Biochemist: The target is a DUF3168 domain-containing protein from the Terrabacteria group, possibly just one domain of it. Its sequence is MRLEEAINQFMQPKLSNRLYPYVLPQKPVLPAVVYNSVSIERVHALQKDTGFVKHRLQFSTYAKTAKQATETASIIRAELSDFSGDMAGLSIGGVLLISEVTDYEKDTDLYSVKVEFEFQYEEG

The starting binder is a nanobody, numbered sequentially along its chain: EVQLVESGGGLVQAGESLRLSCAASGSLTGVDGAGWYRQPPGKQREGVAAIYSNGSTAYAESVKGRFAISKANAKNTVYLQMNSLRPEDTAVYYCKVVTREATYWGQGTQVTVSS

Predicted structure:
Amino acid sequence: MRLEEAINQFMQPKLSNRLYPYVLPQKPVLPAVVYNSVSIERVHALQKDTGFVKHRLQFSTYAKTAKQATETASIIRAELSDFSGDMAGLSIGGVLLISEVTDYEKDTDLYSVKVEFEFQYEEG
Amino acid sequence: EVQLVESGGGLVQAGESLRLSCAASGSLTGVDGAGWYRQPPGKQREGVAAIYSNGSTAYAESVKGRFAISKANAKNTVYLQMNSLRPEDTAVYYCKVVTREATYWGQGTQVTVSS
């Protein structure tokens, strides 16, 4: 199972089934969350690829108010910060909160909170 | 520093109830959410229930309708009411509190459900 599939299964019910890969749908019900991979770093031990990866993902929350955006981002932080164990059948070694950026998007009149996590797991 | 202490675990028979408590030993500010996790014997830790800063909750499918998470903000305490317990609920139960500054874990409390 790929990380993106595990995240989708694990987080969809916690985000009212408004979690989307890459881009928001047209006329989305808000608040809504988009996720995308930022980078995948493979960890090598001496002489061999360990199969262990550091996979950075960004979760971008969009809402009509700053309060709604912040509250939705709180759910993501509460669930994913320092997570380890089973995530929808994928064994996760750890999850680190890397950064958070809050913004207002003038063109769409939406508030955004973008949270980046590093997921650490073995690619099977 | 802040420590979380779980209590309320023990040995019970199937069908009985337990109430777990998770109390913070210090002041917590900026709480994003809190939750309960469990580690069954020989298995990986899994999520059980969560309560978020906006008051909404989430539950694992296996416990929906039987377990209820709640909080008492004045006491810095999170509760897990566990009803209709089954042998498969046997695990060490951990609480987790996430703030803007840090994540805190309790040391765990054993729940054993005999058939």

Where does it sit?

Structural biologist: Against the target's helix running through E71 to E79, and the following loop from S81 to S91. All the structures and binding outcomes here are computational predictions, presumably reasonable but not measured.

Biochemist: What is the expected affinity change for V to W at position 98, in CDR3?

Structural biologist: A large decrease. The binder's V98 rests against the target's A78 and S81, and with tryptophan no reliable pose emerges. The indole is probably too bulky for that spot.

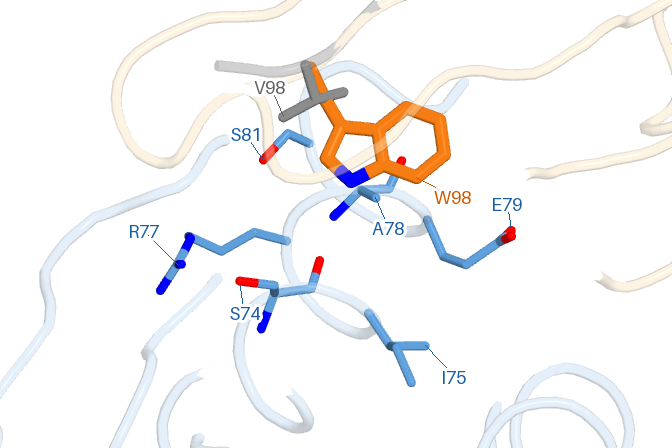
V to W at position 98 beside target A78 and S81, with the old side chain gray, the new one orange and target residues blue. The close-ups each come from a single predicted structure, whose polar contacts are dashed; the description keeps to bonds found in a majority of the models.

Biochemist: Does the variant with G to K at position 33, in CDR1, bind less well than the running best?

Structural biologist: Yes, it is predicted to bind far less well. The glycine grazes target A78, while the lysine variant has no convincing placement. A long, charged side chain may not fit so near the helix.

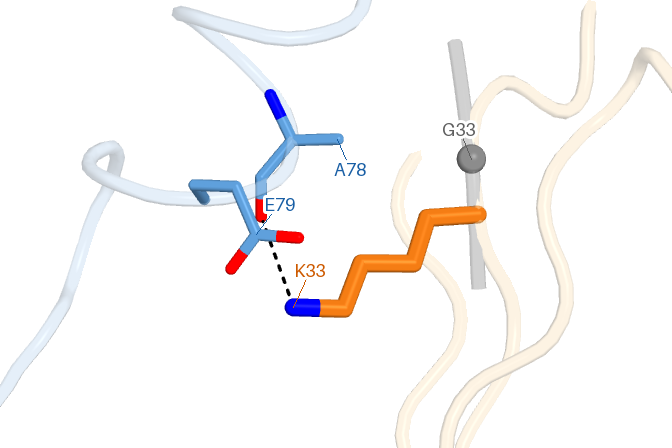
G to K at position 33, with target A78 and E79.

Biochemist: How would N to L at position 54, in CDR2, change the interaction?

Structural biologist: It is expected to weaken it greatly. The asparagine lies against target E71, and leucine leaves the complex uncertain. A polar amide plausibly suits that acidic neighbor better than a hydrocarbon does.

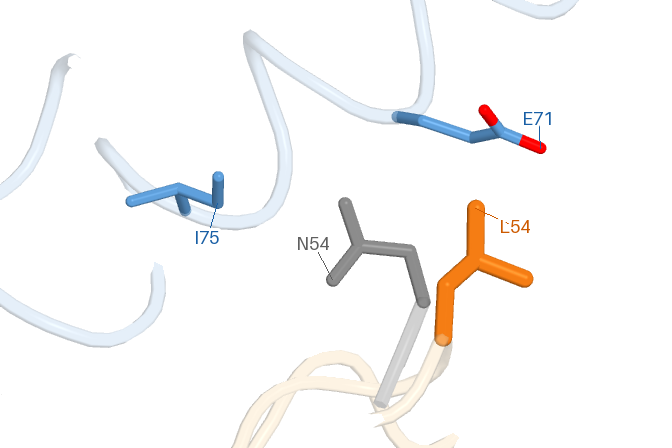
N to L at position 54, with target E71 and I75.

Biochemist: With A to S at position 50 and Y to L at position 52, both in CDR2, would the binder hold on more firmly?

Structural biologist: No, much less firmly, by prediction. Binder A50 only skims target E79, but binder Y52 covers target I75, A78 and E79 and hydrogen-bonds to E79. No dependable pose remains. Losing the ring and its hydroxyl could explain that, though the replacements aren't tested separately.

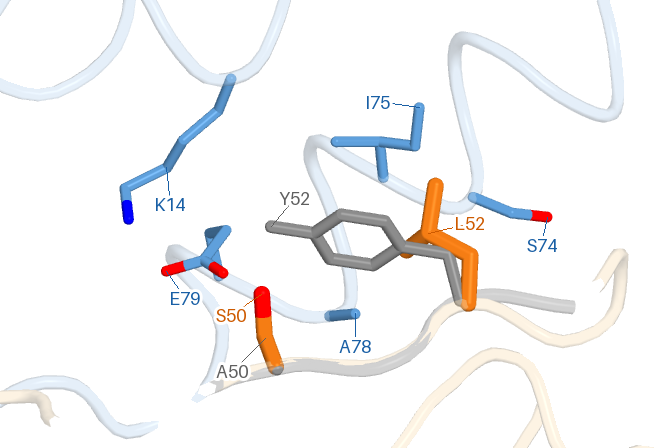
A to S at position 50 and Y to L at position 52, with target I75, A78 and E79.

Biochemist: Does A to E at position 58, in CDR2, improve binding?

Structural biologist: No, computed binding is far worse. The alanine just reaches target K14. Glutamate might seem a natural partner for lysine, yet the variant doesn't settle on the target, and the contacts don't say why.

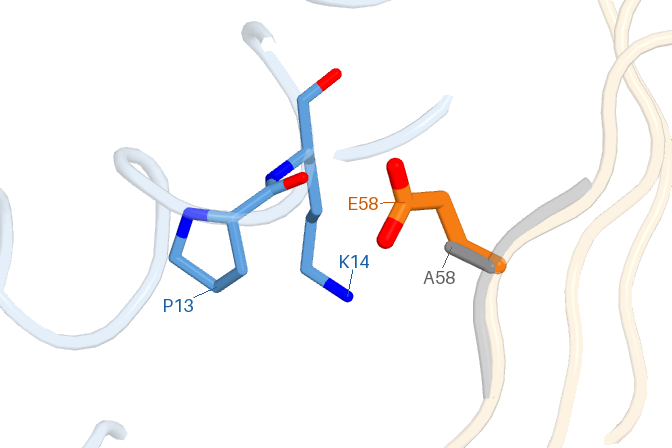
A to E at position 58, with target P13 and K14.

Biochemist: What affinity change is expected for G to D at position 33?

Structural biologist: A large decrease. The glycine's light touch on target A78 gives way to a complex with no clear arrangement. Aspartate fares like lysine despite its opposite charge, so lack of room seems likelier than the sign of the charge.

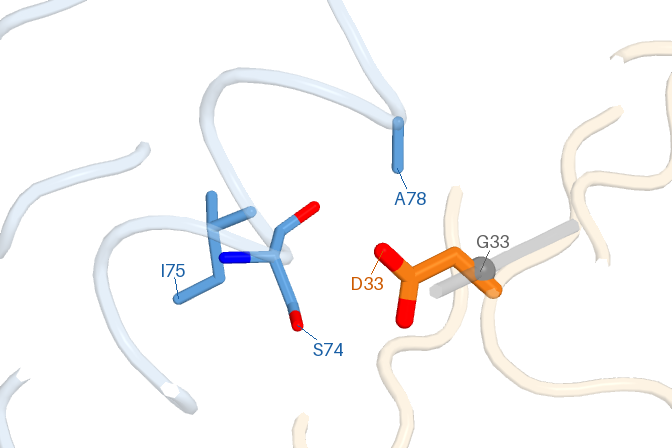
G to D at position 33, with target S74, I75 and A78.

Biochemist: Does the variant with A to Y at position 58 bind less well than the running best?

Structural biologist: No, it is predicted to bind better, and it becomes the running best. Where alanine hardly meets target K14, tyrosine lies against both P13 and K14. Its ring presumably gives the proline and the lysine's hydrocarbon stem a broad surface that neither alanine nor glutamate offers.

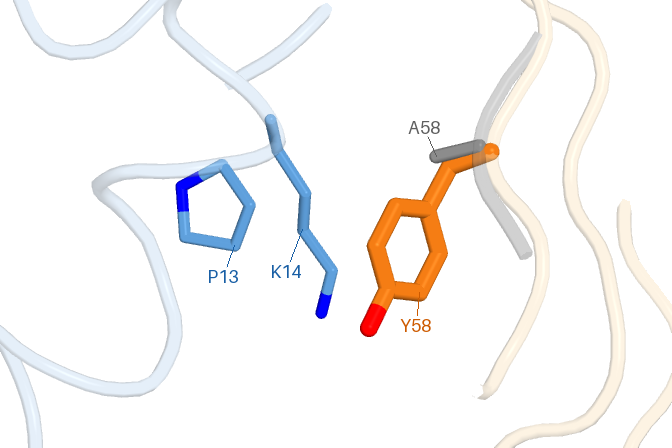
A to Y at position 58, with target P13 and K14.

Biochemist: With that tyrosine carried forward, how would G to I at position 33 change the interaction?

Structural biologist: It would weaken it sharply, in the prediction. A hydrophobic side chain could in principle pack against target A78, which glycine only brushes, but no credible pose appears. Since isoleucine is uncharged, this again suggests crowding, or a loop that needs glycine's backbone freedom.

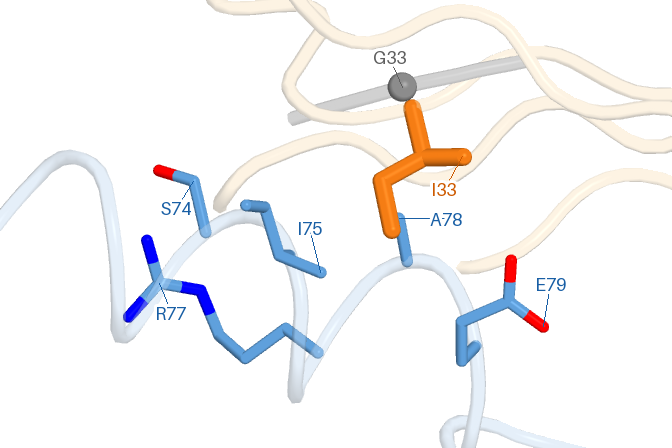
G to I at position 33, with target I75, A78 and E79.

Biochemist: Given T to K at position 103, in CDR3, would the binder grip more firmly?

Structural biologist: No, its modelled grip is much weaker. The threonine sits against target D82. Lysine could in principle form a salt bridge there, but the binder's placement becomes unreliable. The position may be too confined for a long side chain.

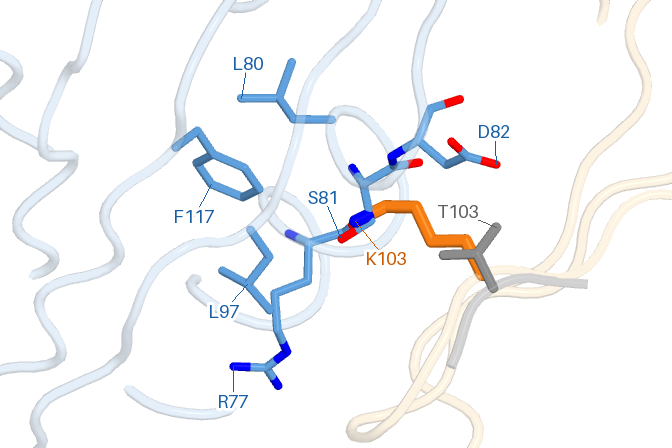
T to K at position 103, with target R77, S81 and D82.

Biochemist: Do S to A at position 53, in CDR2, and T to S at position 103 together improve binding?

Structural biologist: Yes, predicted binding goes up, and both replacements join the running best. Binder S53 grazes target S74, whereas the alanine makes no lasting contact. Serine at 103 stays against target D82, and the binder's framework W105, already hydrogen-bonded to D82, gains a bond to its backbone. Dropping threonine's methyl may let that region settle closer, but neither replacement can be credited alone.

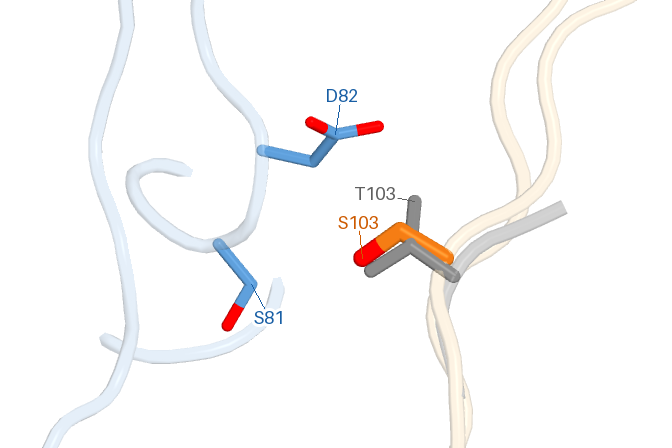
T to S at position 103, with target S81 and D82.

Biochemist: What is the expected affinity change for S to G at position 56, in CDR2, with E to A at position 101, in CDR3?

Structural biologist: A large decrease, with no trustworthy pose. Binder S56 only skims target I75, and binder E101 has no stable contact with the target, so the contacts don't explain it. An effect on the loops' shapes is conceivable.

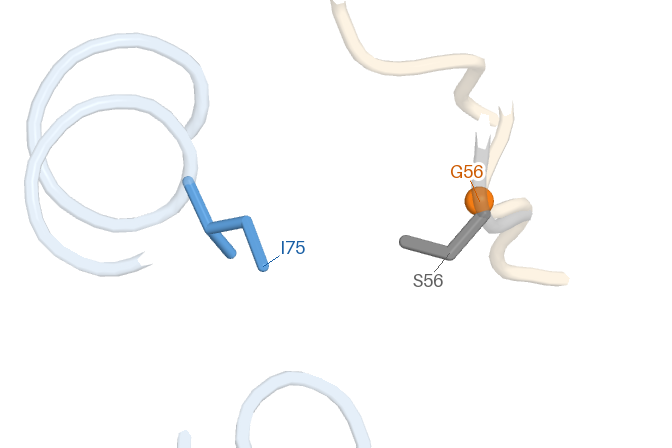
S to G at position 56, with target I75.

Biochemist: Does the variant with G to V at position 33 and R to Y at position 100, in CDR3, bind less well than the running best?

Structural biologist: Yes, far less well by prediction, and its placement is unresolved. Binder R100 lies against target R77, a like charge, but also forms a salt bridge with the target's E100. Tyrosine would remove that attraction along with any repulsion. Valine, meanwhile, adds bulk where glycine grazes target A78. Either could be responsible.

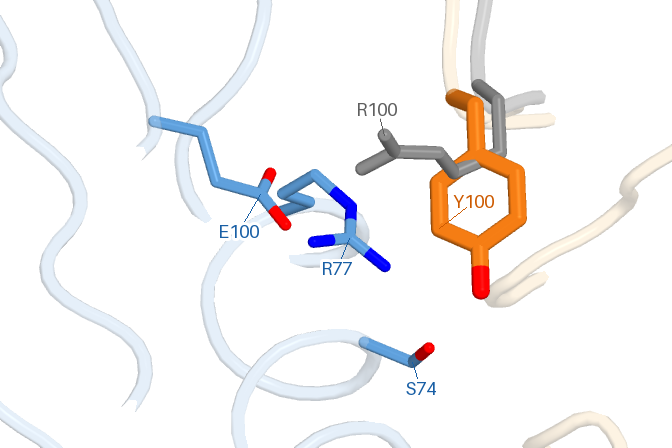
R to Y at position 100, with target S74, R77 and E100.

Biochemist: How would Y to E at position 58, with S to Y at position 103, change the interaction?

Structural biologist: It is expected to weaken it greatly. The binder gives up the ring lying on target P13 and K14, and a large ring replaces the small serine beside target D82. No definite pose results. Both changes echo earlier losses, with glutamate at 58 and a long side chain at 103, but their shares are unknown.

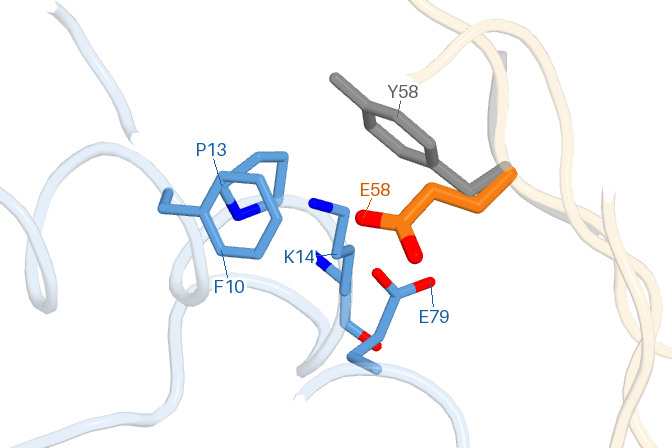
Y to E at position 58, with target P13 and K14.

Biochemist: With G to S at position 33 and S to T at position 103, would the binder hold on more firmly?

Structural biologist: No, much less firmly in the model, and the pose shifts. Serine at 33 still just meets target A78, but threonine at 103 no longer keeps contact with target D82. Binder D32 loses its hydrogen bond to target S74 and its packing against R77, and the binder's framework Y37 comes away from target F83. Threonine is tolerated in the starting design, so I suspect even a small side chain at 33 displaces the binder, though this variant doesn't isolate it.

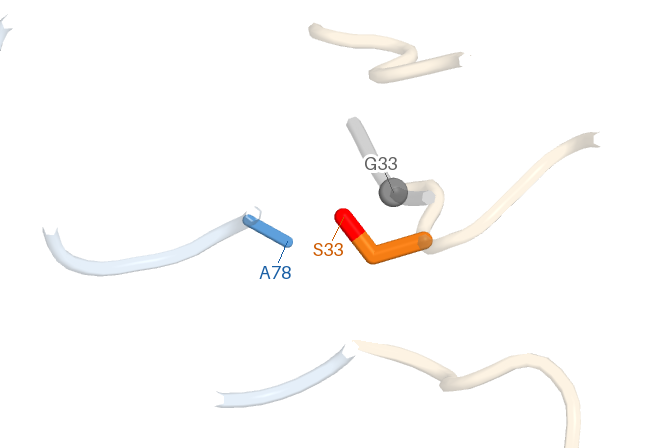
G to S at position 33, with target A78.

Biochemist: Do K to R at position 96 and V to W at position 98, both in CDR3, make binding better?

Structural biologist: No, computed binding is far worse, without a convincing pose. Binder K96 hydrogen-bonds to the backbone of target A78 and S81, and binder V98 rests on A78. Arginine keeps the charge but changes the reach and shape. Tryptophan alone already gives a large predicted loss, so this says little about the arginine.

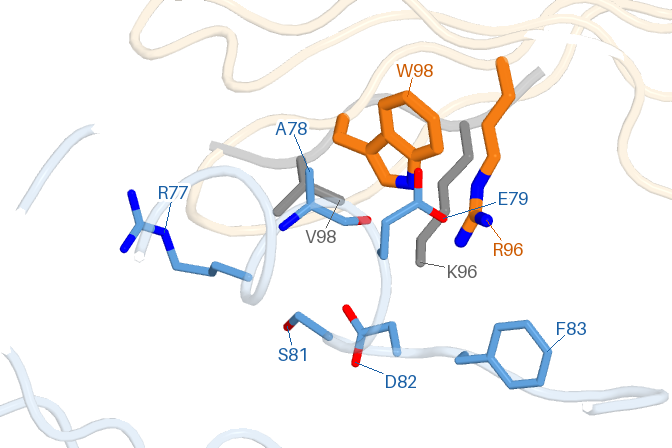
K to R at position 96 and V to W at position 98, with target A78, S81 and D82.

Biochemist: What affinity change is expected for D to G at position 32, in CDR1, with Y to H at position 58?

Structural biologist: A large decrease, and the complex becomes uncertain. Binder D32 forms a salt bridge with target R77, hydrogen-bonds to S74 and lies against both of them and A78. Glycine has no side chain for that work. Histidine offers target P13 and K14 a smaller, more polar ring than tyrosine. Both changes may contribute.

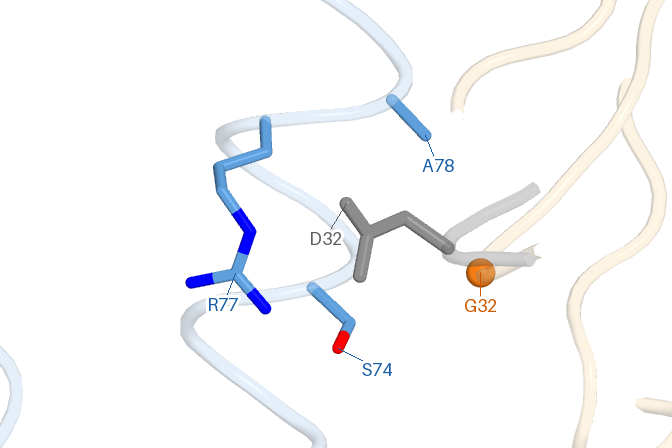
D to G at position 32, with target S74, R77 and A78.

Biochemist: Which design is best overall?

Structural biologist: The one carrying A to Y at position 58, S to A at position 53 and T to S at position 103. It is predicted to bind far better than the start, and its interface is modelled with confidence. Its sequence is EVQLVESGGGLVQAGESLRLSCAASGSLTGVDGAGWYRQPPGKQREGVAAIYANGSTYYAESVKGRFAISKANAKNTVYLQMNSLRPEDTAVYYCKVVTREASYWGQGTQVTVSS

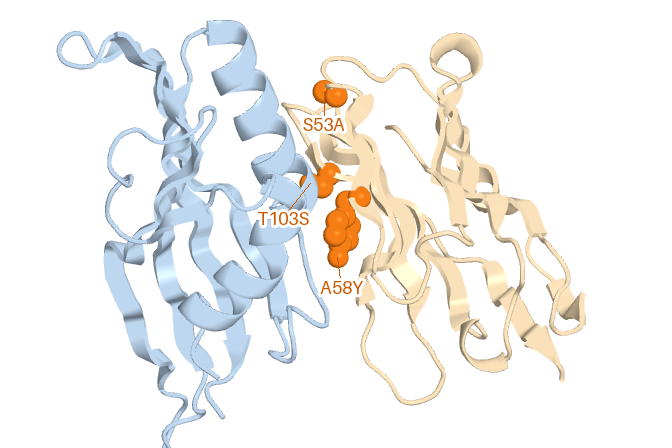
The whole final complex, with the target pale blue, the binder pale orange and the side chains that differ from the start as orange spheres.

Biochemist: So what does this target want from a binder?

Structural biologist: Along the target's helix, the predictions favor an acidic binder D32 facing R77 and S74, an aromatic Y52 spanning I75, A78 and E79, a polar N54 by E71, and a compact V98 on A78. Binder K96 bonds to the target's backbone, and binder R100 pairs with the target's E100. Tyrosine at 58 extends the interface onto target P13 and K14.

At the target's loop, they favor a small side chain at 103 beside D82, with serine there accompanied by alanine at 53. The framework contributes too, although it is never varied: binder W105 bonds to target D82, Y37 rests on F83, R45 bonds to S84 and the backbone of D86, and Q44 bonds to S91.

They disfavor every replacement tried for glycine at 33, bulk at 98 or 103, leucine at 54, and charges added merely because an opposite charge is nearby, as with glutamate at 58 and lysine at 103.